# Editing an antibody Fv against a DUF3276 family protein

The target was a DUF3276 family protein from the Bacteroidota/Chlorobiota group.

Target sequence (residues unprefixed): MEALMPNTNSLYSTMVRAGRTTYFVDVKEAKNGNKYLSISENRINGDEKKRTTVRVFGESIPEFKKAVEDAAAAVAS

Starting Fv (prefixes H: and L:, each chain numbered sequentially): VH: QVELVQSGAEVKKPGESLKISCKGSGYTFTSSYIGWVRQAPGKGLEWMGEIYPGNGDTEYSPSFQGQVTISADKSISTAYLQWSSLKASDTAMYYCARSGMTQPAFDYWGQGTLVTVSS VL: DIALTQPASVSGSPGQSITISCTGTSSDIGSFFGVSWYQQHPGKAPKLMIYEDKPASSGVSNRFSGSKSGNTASLTISGLQAEDEADYYCSSYVISKLIWVFGGGTKLTVL

Modelled complex:
């Protein structure tokens, strides 16, 4: 599976493209069956491809969501 | 009401420069892409490239890389397509079209700018 | 190397269903967001009809639908009407290269 493509085993997959940067927001399943949020920043610059991934596991997702919403509101103010 | 309004038709000679425009309204210009699509007479649609006005990043079709310049002025919500030296083969209809950051499809199109290049 | 292939023309009679195919040369095409479909009447700008499998807006008849199997996307028009006579293009955003590709177009004739 290429680093610049959505993962084929995602239960849910979205993206936000912003020029040469693409953000993937996915739901994946760990080997133990637990679902987690996977947020990836992919940058393509010529032949260079760079991917950075953050994983947020099930029990942390509600508070992570609230923190992102609050941060987004602060950026818009 | 999302709207893309393009500059008027152009009649030019080979070797002349040209800059055509596409003005967006009814949406946040910096939160979408503007793509340029060429249609030669009687031919199909060809994607030339696009700009993301949010940060100014451009991308070009390999077929058009180095042959045109795509730019935008976000202060007036306007994108541009520019040639430094027109050729007769540049005679075509040129559309601008908006595409989304999360839903990549050309959901709104300009009316087109006919460019005619002849001696 | 990355291309979308469409038949040059398709025809049908009023009331019939027709299907227009769009086949990619690479698994990248349509793998994440599917294919979008555009209708173009003579002298007019293209209009987005289908994104993935459904009409793109409430202004597009539900007679239009999309589907995908492997590297082939299909546009289906049911209950064919005279105003459906137009050119149809498929397109896809190729995430790995940050480019768009259009198919060559299909002329639909309503007989």
């Amino acid at each position: 599976m290429e680093a610049l493509m959505p993962n084929t085993n995602s239960l849910y997959s979205t993206m936000v493209r912003a020029g040469r940067t693409t953000y993937f927001v996915d739901v994946k399943e760990a080997k133990n069956g637990n679902k987690y949020l996977s947020i990836s920043e992919n940058r393509i610059n010529g032949d260079e491809k760079k991917r950075t991934t953050v994983r947020v596991f099930g029990e942390s997702i509600p508070e992570f969501k609230k923190a992102v919403e609050d941060a987004a509101a602060a950026v818009a103010s | 009401q999302v709207e893309l309004v393009q500059s008027g038709a152009e009649v030019k000679k080979p070797g002349e420069s040209l800059k055509i425009s596409c003005k967006g309204s009814g949406y946040t210009f910096t939160s979408s892409y503007i793509g340029w699509v060429r249609q030669a007479p009687g031919k199909g649609l060809e994607w030339m490239g696009e700009i993301y006005p949010g940060n100014g990043d451009t991308e070009y079709s390999p077929s058009f890389q180095g042959q045109v310049t795509i730019s935008a002025d976000k202060s007036i919500s306007t994108a541009y397509l520019q040639w430094s030296s027109l050729k007769a083969s540049d005679t075509a209809m040129y559309y601008c079209a908006r595409s989304g950051m999360t839903q990549p499809a050309f959901d709104y199109w300009g009316q087109g700018t006919l460019v005619t290049v002849s001696s | 190397d990355i291309a979308l292939t469409q038949p040059a023309s398709v025809s049908g009679s009023p009331g019939q269903s027709i299907t227009i195919s769009c086949t990619g040369t690479s698994s990248d095409i349509g793998s994440f967001f599917g294919v979008s479909w555009y209708q173009q009447h003579p002298g007019k700008a293209p209009k987005l009809m289908i994104y993935e499998d459904k009409p793109a807006s409430s202004g597009v008849s539900n007679r239009f639908s999309g589907s995908k199997s492997g590297n082939t996307a299909s546009l289906t028009i049911s209950g064919l009407q005279a105003e459906d006579e137009a050119d149809y293009y498929c397109s896809s955003y190729v995430i790995s290269k940050l480019i768009w590709v259009f198919g060559g177009g299909t002329k639909l004739t309503v007989l």

All structures and effects on binding here were computed, not measured, and reflect how a structure prediction model judged the interface.

## Round 1: H:D57F + H:M101Q + L:G30L

This variant ranked higher than the starting design and became the parent. H:Q101 kept the backbone pairing with target strand residue R17 and added a hydrogen bond to its backbone, something an amide offers more readily than methionine. H:F57 lay against loop residues G19 and R20, although the hydrogen bonds from H:D57 and H:T58 to R20 were lost. L:L30 made no stable contact. The gain could not be assigned to one edit.

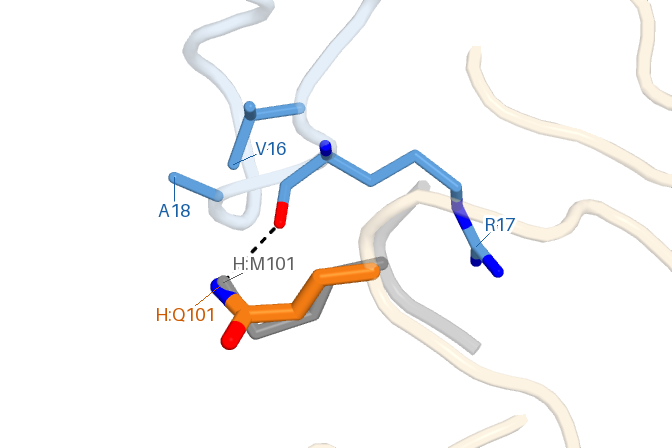
H:M101Q beside V16, R17 and A18, with the old side chain gray, the new one orange and target residues blue. Here and below, any dashes link polar atoms that lie close in one sampled model; the text follows the consensus of the predictions, so the two can differ.

## Round 2: H:Y33R + H:F57Y + H:Q101Y

The result ranked far lower than the parent and could not be placed reliably on the target. H:Y33 had rested against R17 and hydrogen-bonded to the G19 backbone. An arginine there may have repelled R17, and tyrosine at H:101 may have crowded the backbone pairing.

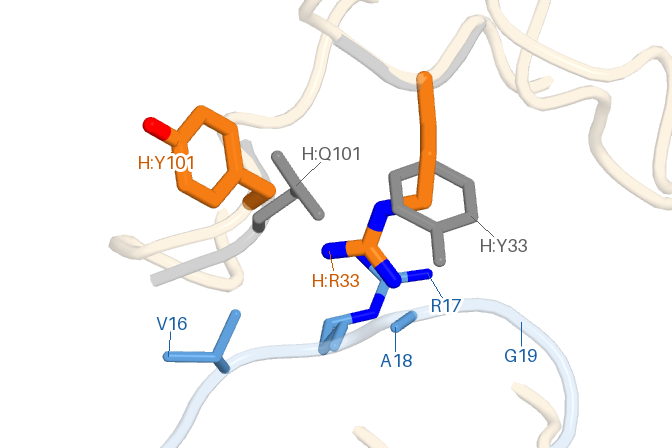
H:Q101Y and H:Y33R laid onto the parent's pose, near V16 through G19.

## Round 3: H:Q101Y + H:P104V + L:Y93I

These edits also ranked far lower, with no dependable pose. In the parent, H:P104 touched M15, while H:Q101 and L:Y93 met R17, so every edit altered a contact with the same strand. H:Q101Y was shared with the previous round, making it a suspect.

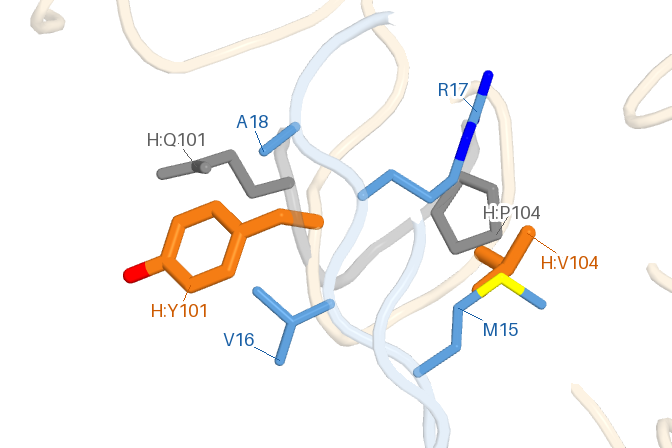
H:Q101Y and H:P104V alongside M15 through A18.

## Round 4: H:T102M + L:F32Y + L:I95L

The ranking hardly moved, and the parent stayed. H:M102 covered V16 as threonine had. L:Y32 kept P6 and exchanged S13 for T8, while L:L95 kept F24 but lost M15 and T22. These positions appeared to tolerate some repacking.

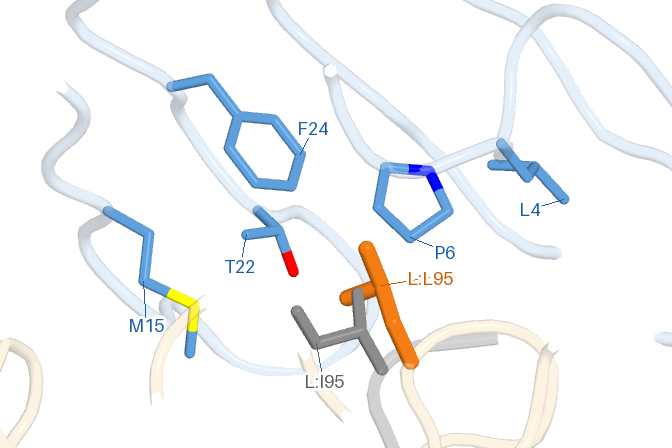
L:I95L near M15, T22 and F24.

## Round 5: H:Y33E + L:S96L + L:L98Q + L:W100N

This set ranked far below the parent, and its pose was uncertain. It removed the H:Y33 ring from R17 and put a polar group where L:L98 had met R20 and I44. Either could have been costly, though L:S96, against L4, and L:W100, grazing R17, changed too.

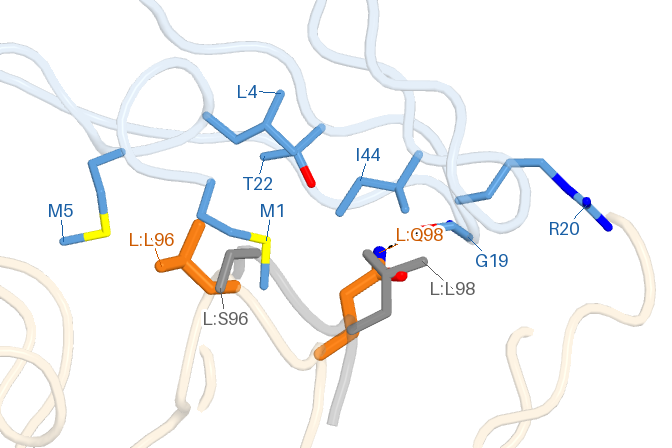
L:L98Q and L:S96L with L4, R20 and I44.

## Round 6: H:F57I + H:G100T + L:D28E

The variant ranked about level with the parent and was not kept. H:I57 lost contact with G19 and R20, H:T100 only brushed R17 where glycine's backbone had hydrogen-bonded to it, and L:E28 let go of M5. The contacts did not explain why these losses cost so little.

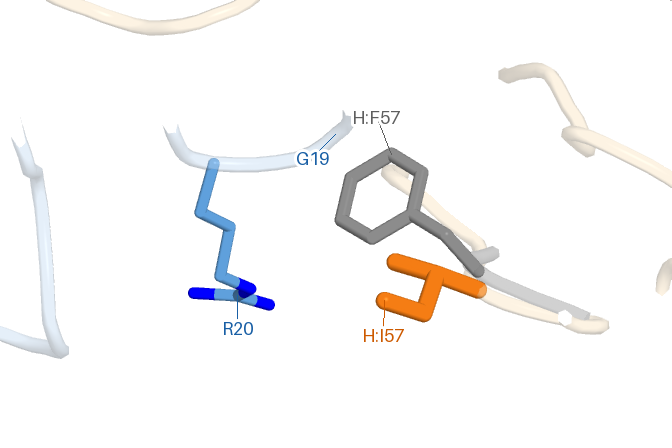
H:F57I beside G19 and R20.

## Round 7: L:I29V + L:L30G + L:W100D

This combination ranked higher and became the parent, with L:30 back to glycine. Neither L:29 nor L:30 had a stable target contact, and L:D100, like the tryptophan, only grazed R17. The pose shifted: H:Y52 met A18 and H:N55 hydrogen-bonded to its backbone, while L:F32 left P6 and S13. A small acidic residue near R17 may have helped the Fv settle, but that edit was not isolated.

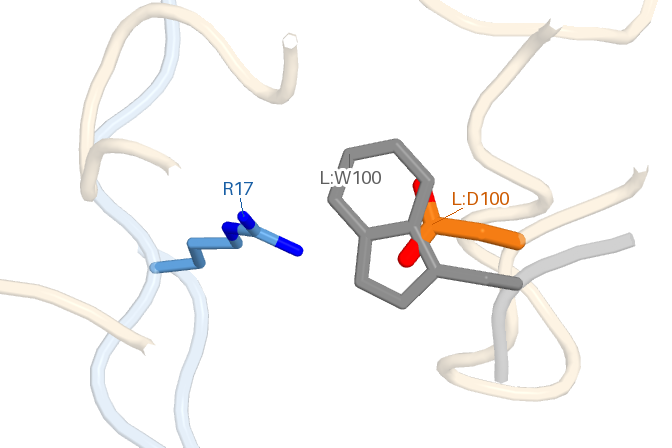
L:W100D next to R17.

## Round 8: H:Y33E + H:Q101W + L:F33V

Against the new parent, this ranked far lower and gave no trustworthy pose. H:Y33 and H:Q101 had both held R17, and L:F33 had covered P6 and M15. Removing those aromatic surfaces while adding bulk at the backbone pairing probably disrupted the fit.

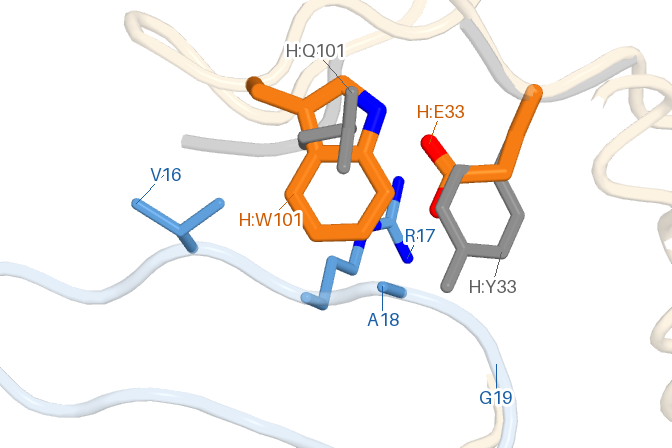
H:Q101W and H:Y33E superimposed on the parent's pose, beside V16 through G19.

## Round 9: H:Y33F + H:F57D + H:G100E

The rank was essentially unchanged, so the parent remained. H:F33 lost the hydrogen bond to G19 but lay against R17, A18 and G19, suggesting that the ring mattered more than the hydroxyl. H:E100 preserved the backbone bond to R17. In a shifted pose, R20 gained hydrogen bonds from H:D57 and H:T58 and a salt bridge from H:E59, while R17 lost its bridge to H:E50.

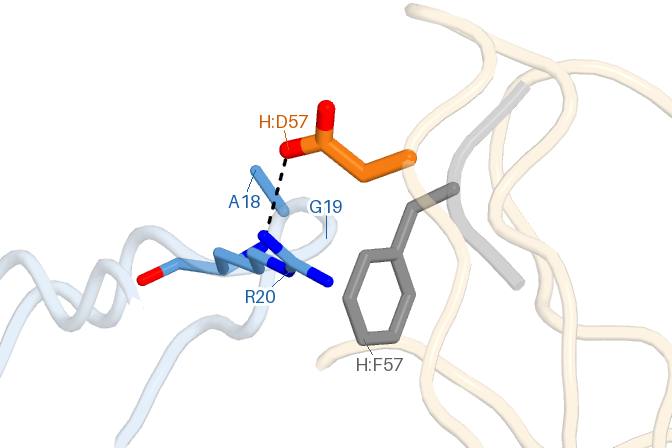
H:F57D near A18, G19 and R20.

## Round 10: H:N55Y + H:G100M + L:S31N + L:L98F

These edits ranked far lower. H:Y55 lost the hydrogen bond to A18 and H:M100 the one to R17, while H:Y52 and H:T102 came away from A18 and V16. L:N31 stayed out of contact. R20 gained L:F98 and the H:E59 salt bridge but lost H:F57, a trade that apparently could not offset the losses along the strand.

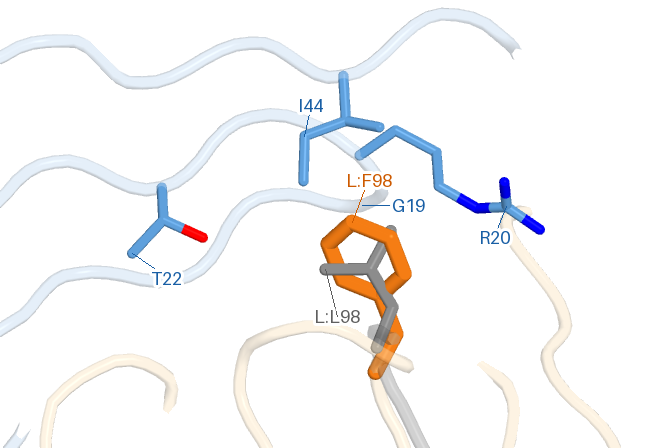
L:L98F among G19, R20, T22 and I44.

## Round 11: H:Y33F + H:S99R + H:G100R + L:S96D

The design fell far below the parent in rank. H:S99 and H:G100 had both hydrogen-bonded to R17. Now H:R99 put a positive charge beside it and H:R100 made no stable contact, so repulsion was a likely contributor. H:F33 kept R17 but lost the G19 bond, and H:Y52 and H:N55 left A18. A new salt bridge from L:D96 to K49 did not rescue the set.

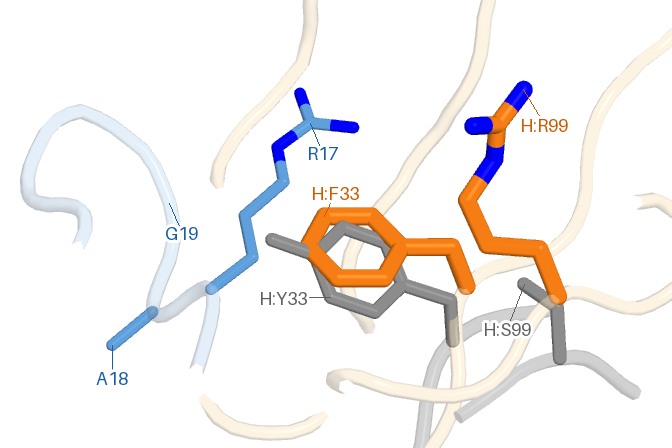
H:Y33F and H:S99R around R17, A18 and G19.

## Round 12: H:F57V + H:Q101R + L:F33M

This variant ranked far lower too. H:R101 retained the hydrogen bonds to R17 but lost glutamine's packing against V16 and R17. H:V57 scarcely reached G19 and R20, and L:M33 kept only M15. The pose moved, gaining the H:E59 bridge to R20 but pulling H:Y52 and H:N55 off A18. Backbone pairing seemed insufficient without the surrounding fit.

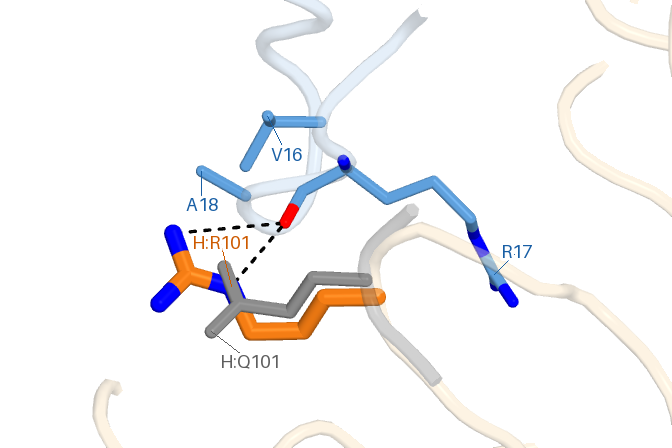
H:Q101R against V16, R17 and A18.

## Round 13: H:Y52H + H:F57Q + L:Y93E

A far lower rank followed, with no reliable placement. The replaced rings had covered A18 (H:Y52), G19 and R20 (H:F57), and M15 and R17 (L:Y93). Smaller, more polar side chains presumably covered these surfaces poorly, even with an acid offered to R17.

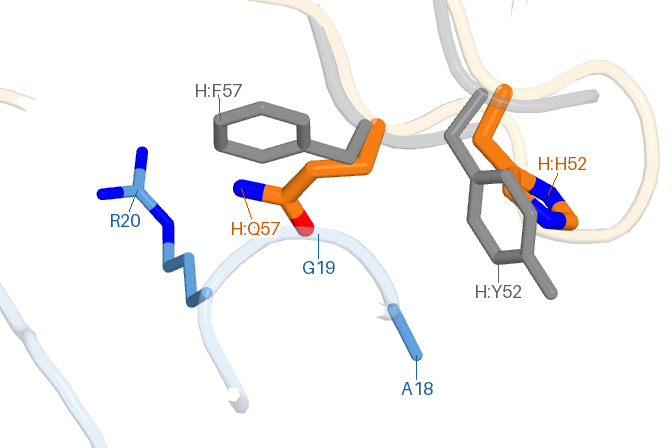
H:F57Q and H:Y52H laid onto the parent's pose, near A18, G19 and R20.

## Round 14: H:Y33Q + H:F57R + H:Q101W

The set ranked far beneath the parent and left the pose unresolved. As in rounds 2 and 8, H:33 lost its ring and H:101 gained one, both beside R17. Arginine at H:57 also put a positive charge where phenylalanine had touched R20, a possible further penalty.

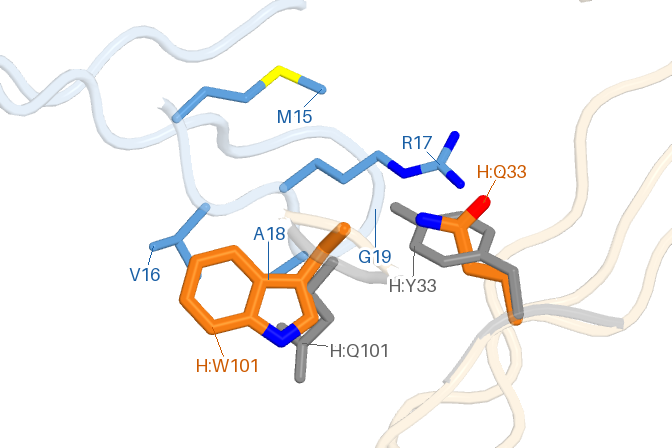
H:Q101W and H:Y33Q overlaid on the parent's pose, along M15 through G19.

## Round 15: H:F57D + H:F106Y + L:I95L

This one roughly tied with the parent, which was retained. H:D57 and H:E59 formed salt bridges with R20, and H:D57 and H:T58 hydrogen-bonded to it. L:L95 added L4 and M15 to its neighbors, and H:Y106 made no stable contact. The extra polar contacts may have bought little because charged groups must shed water to pair.

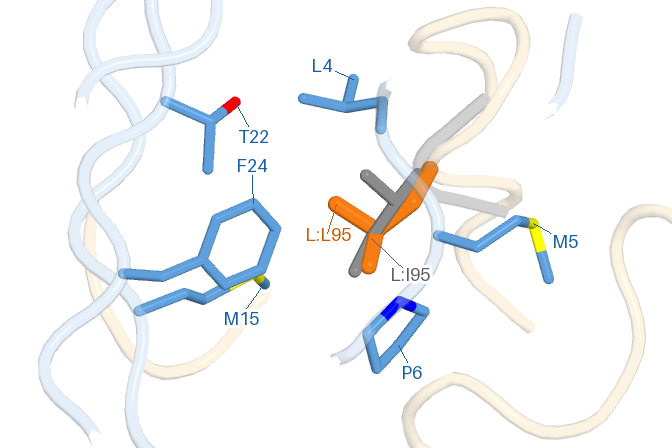
L:I95L among L4, P6, M15 and F24.

## Round 16: H:Y33F + H:F57D + L:F33L + L:I95L

Again the rank held about steady, and nothing was carried forward. In a shifted pose, H:F33 covered R17 through G19, R20 regained polar partners, and H:D57 formed a salt bridge with R43. L:L33 and L:L95 both lost P6 but kept M15 and F24, respectively. Gains and losses may have balanced.

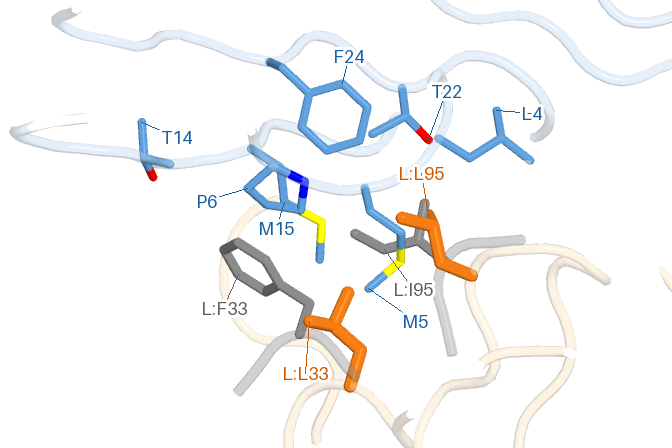
L:I95L and L:F33L near P6, M15 and F24.

## Round 17: H:T102M + L:S31D + L:F33M + L:I95L

Together these ranked higher and gave a new parent. H:M102 still touched V16, L:M33 kept P6 and M15, and L:L95 exchanged P6 for T22 while holding F24. L:D31 had no stable contact, and the H:E50 bridge to R17 disappeared. Flexible nonpolar side chains may have fitted this largely hydrophobic surface better. However, each had appeared earlier in a set that brought no gain, and the contacts did not settle the cause.

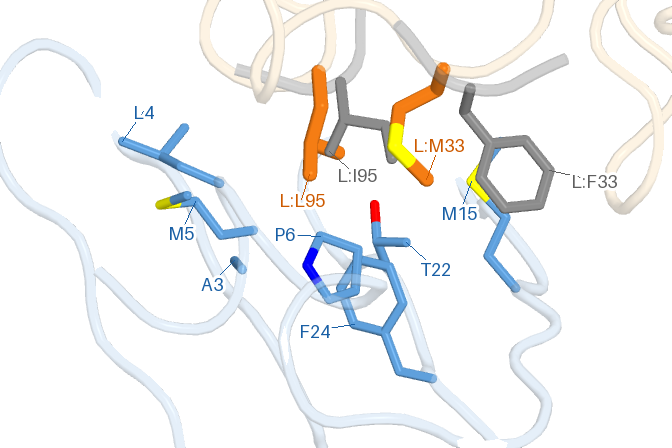
L:I95L and L:F33M with P6, M15, T22 and F24.

## Round 18: H:S99D + L:L95D + L:S96Y

The variant ranked far lower than its parent and had no credible pose. Aspartate at L:95 put a charge where leucine had met T22 and F24, a plausible cost. H:S99D replaced a hydrogen-bond partner of R17, and L:S96Y added bulk near I44 and K49. Any attraction between H:D99 and R17 could not be judged separately.

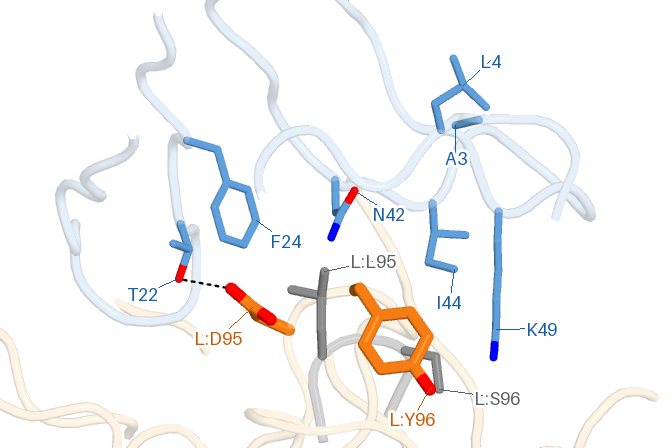
L:L95D and L:S96Y near T22, F24, I44 and K49.

## The best design

The round 17 design was the best overall and ranked far higher than the start, with a confidently predicted interface. It carried H:D57F + H:M101Q + H:T102M + L:I29V + L:S31D + L:F33M + L:I95L + L:W100D.

Final sequence: VH: QVELVQSGAEVKKPGESLKISCKGSGYTFTSSYIGWVRQAPGKGLEWMGEIYPGNGFTEYSPSFQGQVTISADKSISTAYLQWSSLKASDTAMYYCARSGQMQPAFDYWGQGTLVTVSS VL: DIALTQPASVSGSPGQSITISCTGTSSDVGDFMGVSWYQQHPGKAPKLMIYEDKPASSGVSNRFSGSKSGNTASLTISGLQAEDEADYYCSSYVLSKLIDVFGGGTKLTVL

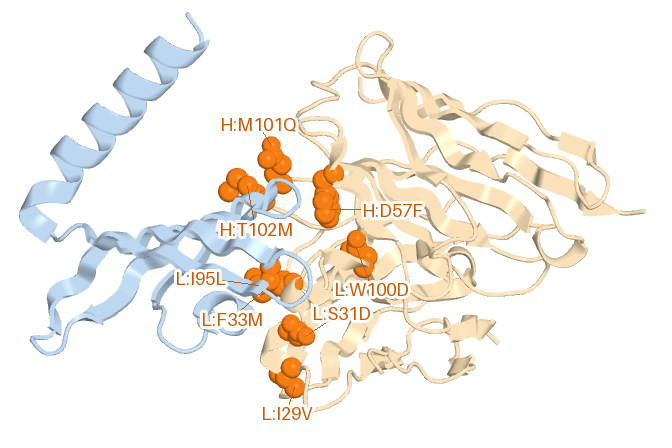
The final complex, with the target pale blue, the binder pale orange and side chains that differ from the start as orange spheres.

## What this target wants from a binder

The predictions favored a close fit along the M15 to A18 strand, centered on R17. That meant aromatic rings at H:33 and L:93, serine at H:99, and glutamine at H:101 bonding to the target backbone. Glycine at H:100 added a backbone hydrogen bond, though threonine and glutamate were tolerated. H:Y52 and H:N55 held A18.

Around that center, the predictions favored nonpolar side chains: methionine at H:102 on V16, methionine at L:33 on P6 and M15, leucine at L:95 on F24, and leucine at L:98 on R20 and I44. H:57 was more permissive, with phenylalanine, isoleucine and aspartate appearing in similarly ranked designs.

Since edits always came in groups, the warnings are inferences. The predictions disfavored sets that removed the ring at H:33 or L:93, put aromatics at H:101, placed arginine near R17, or introduced a charge against F24. Extra salt bridges to R20, R43 or K49 came with no gain in predicted binding, and the favored designs kept the packing and hydrogen bonds around R17 intact.